Swapping side chains on a minibinder for a winged helix regulator

The target was a winged helix-turn-helix transcriptional regulator from Methanobrevibacter. Its site took in the helices near its N-terminus, an adjoining loop and the C-terminal end.

Target sequence: MASLQKTLASWNLLEIKDKELLNFLVGREGGKTSILILDLILQKPYNKNQIARQLGLDYNTVNYHIKIMCDHNYVTAERFEKSVFYYPTEKFNKARHEYTILKEYVLNR

The starting binder was a helical protein of 94 residues: QSLLEEFQEVFKMLKQYFSENPNESLGVYVLIVIDEIDKTLEKEGTPEQAERFKKFKKAAKSEHYKTQGGQSPEAARELLEKVQEKVEEIFADQ

Predicted structure:
Amino acid sequence: MASLQKTLASWNLLEIKDKELLNFLVGREGGKTSILILDLILQKPYNKNQIARQLGLDYNTVNYHIKIMCDHNYVTAERFEKSVFYYPTEKFNKARHEYTILKEYVLNR
Amino acid sequence: QSLLEEFQEVFKMLKQYFSENPNESLGVYVLIVIDEIDKTLEKEGTPEQAERFKKFKKAAKSEHYKTQGGQSPEAARELLEKVQEKVEEIFADQ
């Protein structure tokens, strides 16, 4: 069982300082889907229909995830003409290092 | 050292961490331990042990998400006790 204790230490998850991000990505249902959406938005701003098309996700699923990302102030909105586009906040940009660590854990567990 | 003894050392370690951090939201760490026990039993446990724990994992995570237990230190401790009890039951039946 050295492997279980070693796995915990190896991922450094007990030493993650951003507990809000840790709980957001690991501590709730749908963390993988949130990662897919976040990674897409990090490339450029998208509206919800574009996100749904690009990822092959149901629109209501995208809407749910965007709402909670906005509630956490990880993503913000800007209206451009008749559409609303979403992009990362400065709060999220400052969390990018630990986001990368946590993303690797979530996607490879 | 047996697989059960190694799991028991992880529970002891996490209980110590909870006692040192009584007001922190620590439910996420119990979810991590659940995932790692599941993976370990898939690799090193019997098929019956692995199946029983996977069923427990699905139920426990579902209940945790419904109650937002990751927000409550008491709920996190209760979940950890349930995980330990289930592991001990699984190994006692073998």

All structures and binding changes here were computed, not measured. Each candidate was built on and compared with the baseline, the best design up to that point.

Candidate 1 was E9->Q + E36->M. The binder's E9, in helix 1, grazed target Q5, while E36, in helix 2, rested on target L4 and T7. The pair was predicted to be neutral and was not kept. Q9 grazed target L4 and M36 held only T7, so neither added much.

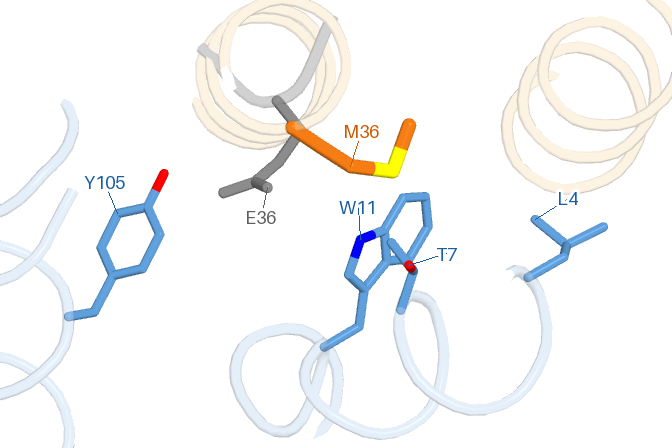
E36->M near target L4, T7, W11 and Y105, with the old side chain gray, the new one orange and target residues blue. Only one of the repeated predictions is pictured each time, with dashes for its possible hydrogen bonds; only those that persist from model to model count as bonds in the text.

Candidate 2 combined L31->I + T40->V + H64->V. In helix 2, L31 lay against target G27 and T40 brushed target L4; H64, in helix 3, skimmed target G27. This design ranked higher and became the baseline. Those contacts hardly changed, leaving the gain largely unexplained, though binder E24 now leaned on target K19.

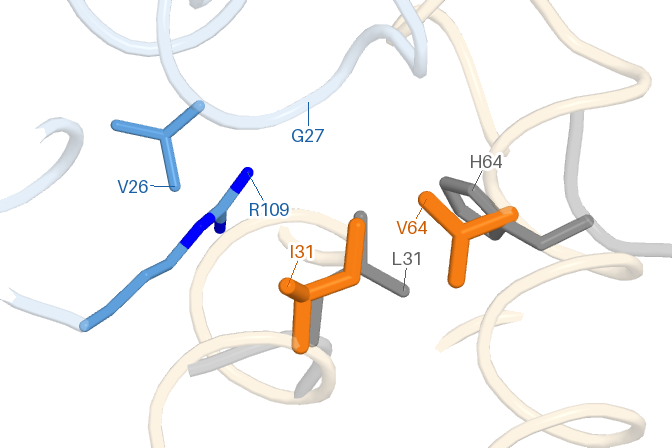
L31->I and H64->V beside target V26, G27 and R109.

Next came E24->D + Y29->A. The binder's loop residue E24 formed a salt bridge with target K19, and Y29, in helix 2, hydrogen-bonded to that lysine and covered target L14 and L22. Predicted affinity was lower. D24 made no lasting contact and A29 kept only L14, suggesting that the shorter side chains could not reach their partners.

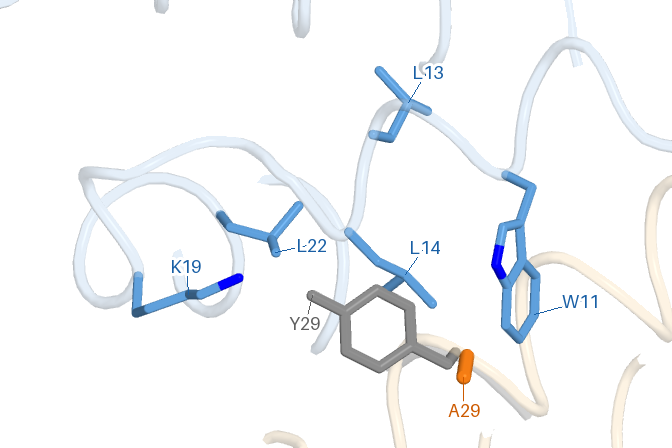
Y29->A with target L13, L14, K19 and L22.

Candidate 4 was V28->T + D35->P + Q68->N. In helix 2, V28 sat against target L22, N23, V26 and G27, and D35 paired with target R109. Loop residue Q68 grazed target G27 and R28. The result ranked far worse, with no reliable bound arrangement. A helix-disrupting proline is a plausible cause, but the swaps were not separated.

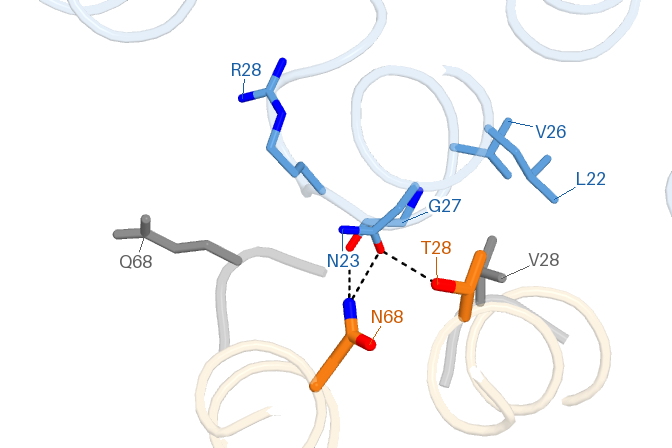
V28->T and Q68->N near target L22, N23, V26, G27 and R28.

Y65->H changed a helix 3 tyrosine that lay across target G27, R28 and E29. The binder was predicted to bind much more weakly. Histidine kept R28 and E29 but lost G27, so the larger ring probably covered this stretch more fully.

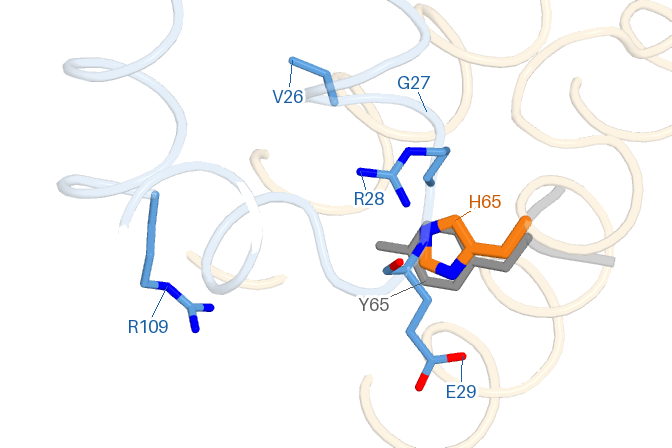
Y65->H against target G27, R28 and E29.

In candidate 6, I32->Y replaced a helix 2 residue nestled among target L13, V26 and Y105. It was predicted to be deleterious. Tyrosine reached target L8 and W11 and hydrogen-bonded to the T7 backbone, but left V26, and binder V28 lost target G27. The ring may have been too bulky for the helix to seat properly.

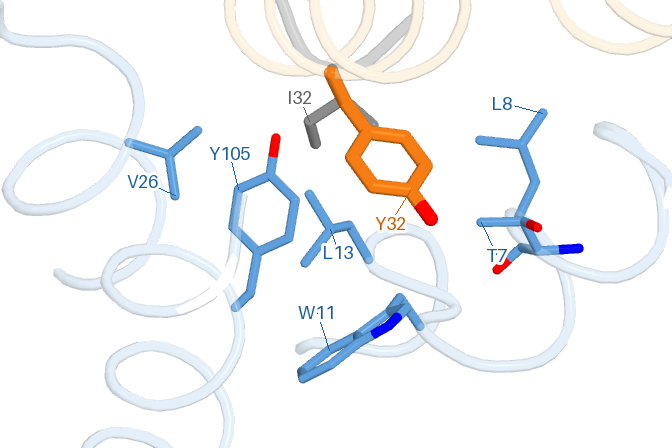
I32->Y among target T7, L8, W11, L13, V26 and Y105.

D35->N removed the charge from the binder's salt bridge with target R109. This candidate ranked lower. Asparagine only skimmed target Y105 and R109, and since it is about the size of aspartate, the missing charge was the likely reason.

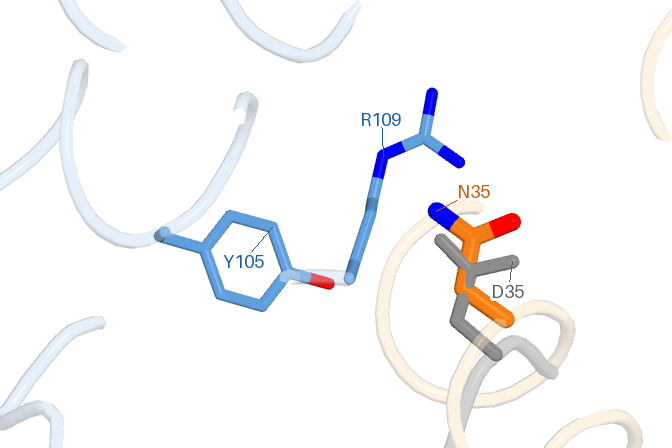
D35->N next to target Y105 and R109.

Candidate 8 paired V10->L + I31->V. The binder's V10, in helix 1, touched target L4, and I31 touched target G27. Predicted affinity was about the same, and the baseline stood. L10 still met L4, while V31 only brushed target V26 and R109. Both positions seemed to tolerate modest changes in size.

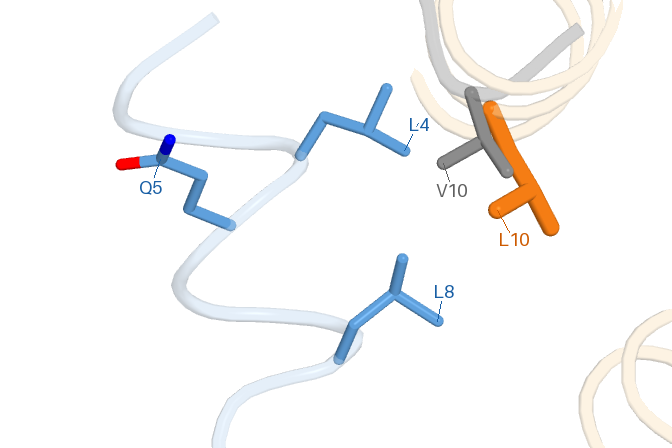
V10->L near target L4, Q5 and L8.

V28->A trimmed the binder valine facing target L22, N23, V26 and G27. The swap was predicted to be beneficial and was carried forward. Alanine kept all but G27. The backbones of binder A28 and S25 now hydrogen-bonded to target N23, and binder Y29 bonded to the target's L13 backbone. A smaller side chain probably let helix 2 settle closer.

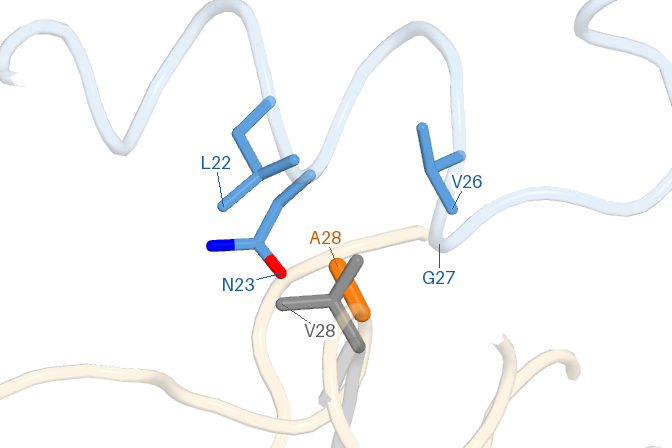
V28->A facing target L22, N23, V26 and G27.

Candidate 10 was E6->I + V10->W + Y65->K. In helix 1, E6 touched target M1 and hydrogen-bonded to the A2 backbone, and V10 met target L4 and Q5. Y65 still spanned target G27 to E29. Predicted affinity was far lower. Neither I6 nor W10 held a lasting contact, and K65 kept only E29. Any of these losses could have contributed.

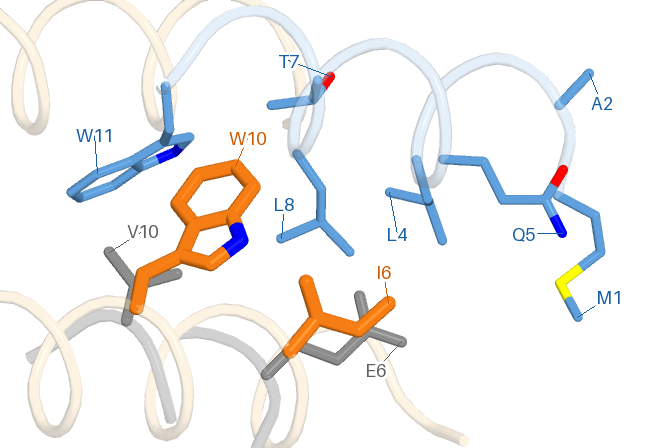
V10->W and E6->I near target M1, A2, L4 and Q5.

Then came S25->A + E36->G. The binder's loop residue S25 made a backbone hydrogen bond to target N23, and E36 rested on target L4 and T7. The design was predicted to bind more tightly and became the baseline. A25 lay against target K19 and L22, while G36 barely met the target. Binder I32 and D35 gained target W11, and D35 hydrogen-bonded to target Y105. Glycine may have made room for this, though neither swap was tested alone.

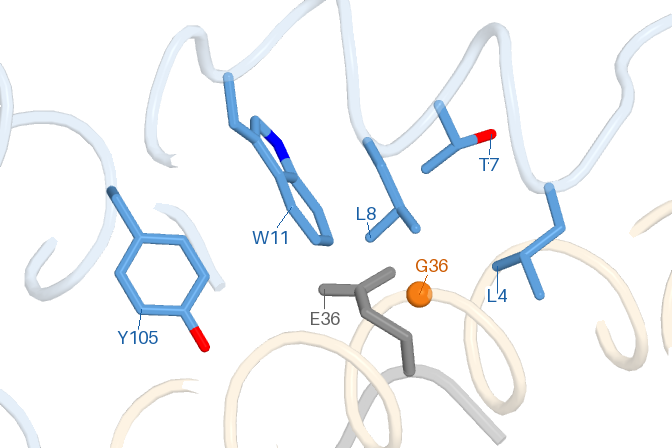
E36->G beside target L4, T7, L8, W11 and Y105.

Candidate 12 brought E9->R + A25->E + K39->H. The binder's E9 grazed target Q5, A25 touched target K19 and L22, and K39, in helix 2, lay on target W11. It ranked worse. R9 still only grazed Q5, E25 traded its packing for a backbone bond to target N23, and H39 shifted to target T7. The lost nonpolar contacts may have been the cost.

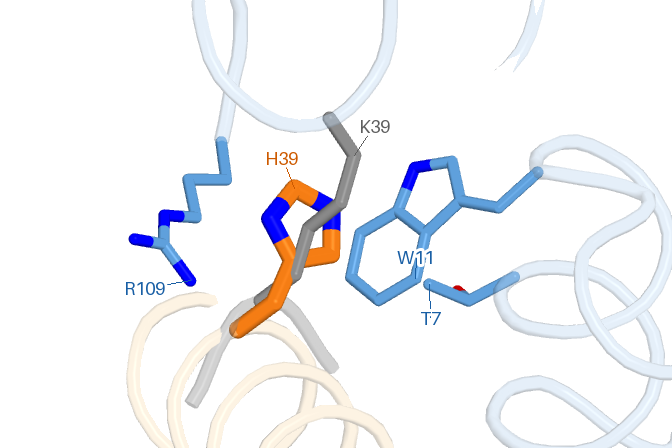
K39->H near target T7, W11 and R109.

F7->L + A28->W + I32->M followed. The binder's F7, in helix 1, met target L4, A28 met target L22 and V26, and I32 met target W11, L13, V26 and Y105. Together the swaps were predicted to be strongly deleterious. L7 kept L4, W28 spread onto target L13 and L14, and M32 left V26 and Y105. Binder Y29 lost both hydrogen bonds. Crowding by tryptophan would fit the earlier preference for alanine, but it was not isolated.

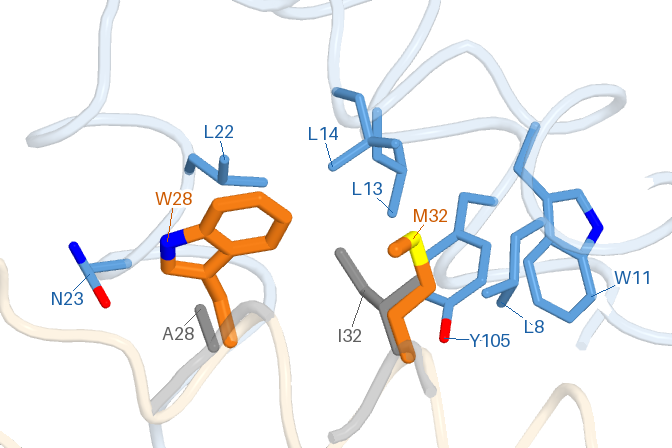
I32->M and A28->W among target W11, L13, L14, L22 and Y105.

A76->Y altered a helix 4 position with no lasting target contact. The candidate ranked better and was kept. Tyrosine made no such contact either, so any effect was presumably indirect. Elsewhere, binder E6 gained a hydrogen bond to the target's S3 backbone and binder N23 and E24 touched target K19, while binder Y29 lost its bond to the target's L13 backbone.

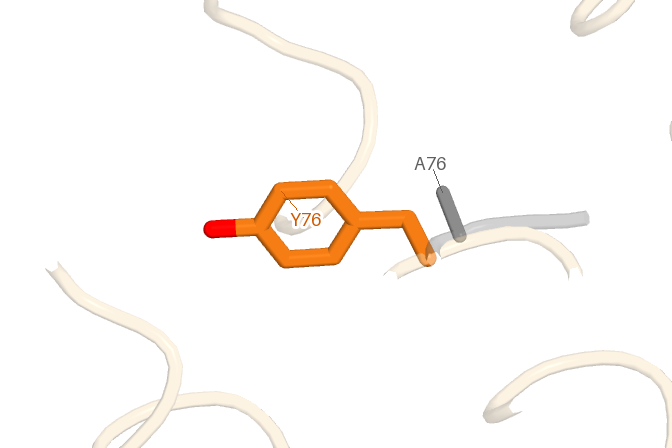
A76->Y, with no target residue close enough to draw.

Candidate 15 was N23->S + E24->V + K61->E. The binder's loop residues N23 and E24 both touched target K19. E24 also sat near the like-charged target E20, as did K61, in helix 3, near target R109. This binder was predicted to bind more weakly. S23 barely reached K19 and V24 kept it. E61 formed a salt bridge with R109, but binder D35 stopped packing against target Y105, perhaps because the two acids competed for the arginine.

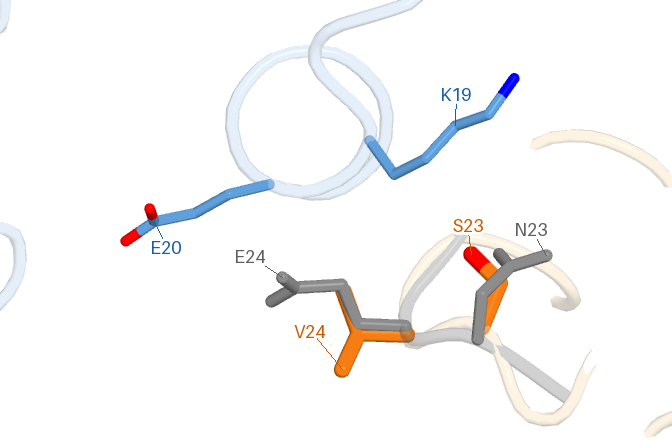
E24->V and N23->S beside target K19 and E20.

E44->Q changed a helix 2 glutamate that hydrogen-bonded to target S3. It was predicted to be neutral and was set aside. Glutamine touched target M1 and A2 and bonded to the A2 backbone, apparently an even exchange.

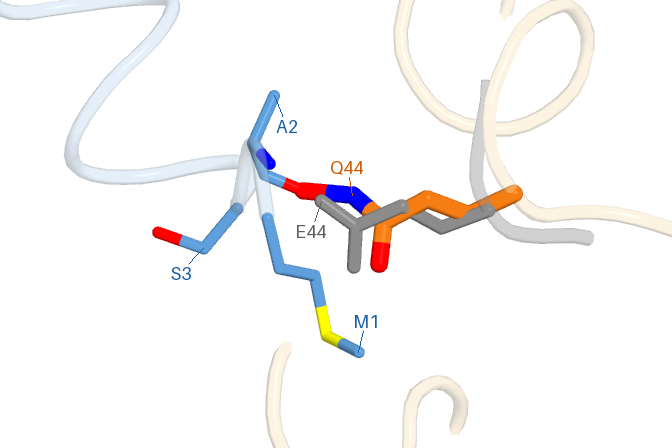
E44->Q near target M1, A2 and S3.

Candidate 17 was E24->V alone, replacing the binder glutamate against target K19 and E20. It ranked about level with the baseline, which stayed. Valine kept K19 and removed the like-charge pairing to no clear benefit. Candidate 15's decline therefore probably involved N23->S, K61->E or both.

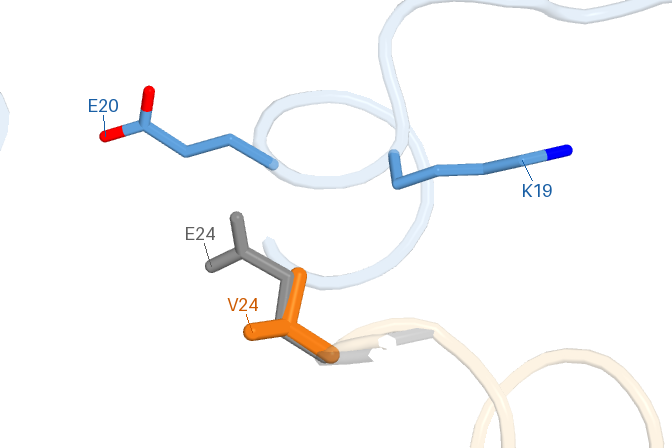
E24->V with target K19 and E20.

The best design overall was candidate 14, carrying S25->A + V28->A + L31->I + E36->G + T40->V + H64->V + A76->Y. It ranked far higher than the start, and its interface was predicted with confidence.

Final sequence: QSLLEEFQEVFKMLKQYFSENPNEALGAYVIIVIDGIDKVLEKEGTPEQAERFKKFKKAAKSEVYKTQGGQSPEAYRELLEKVQEKVEEIFADQ

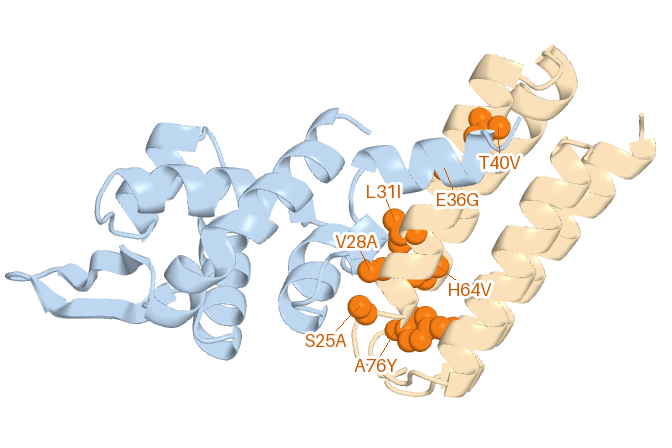
The final complex, with the target pale blue, the binder pale orange and side chains changed from the start as orange spheres.

For this target, the predictions favored a closely seated helix 2. That meant alanine at binder position 28 against target L22 and V26, isoleucine at 32 among target W11, L13, V26 and Y105, and aspartate at 35 to pair with target R109. They also favored tyrosine at binder position 65 across target G27 to E29. Support for A25 with G36, and for keeping E6, Y29 and K39, came only from combined swaps. Nonpolar binder residues F7, V10 and V40 covered target L4, and Y76 helped without a direct contact.

The predictions argued against bulk at binder positions 28 and 32, losing the charge at 35 and shrinking the ring at 65, and probably against proline within helix 2. Binder positions 24 and 44 each tolerated an uncharged replacement, and extra contacts alone did not guarantee higher predicted affinity.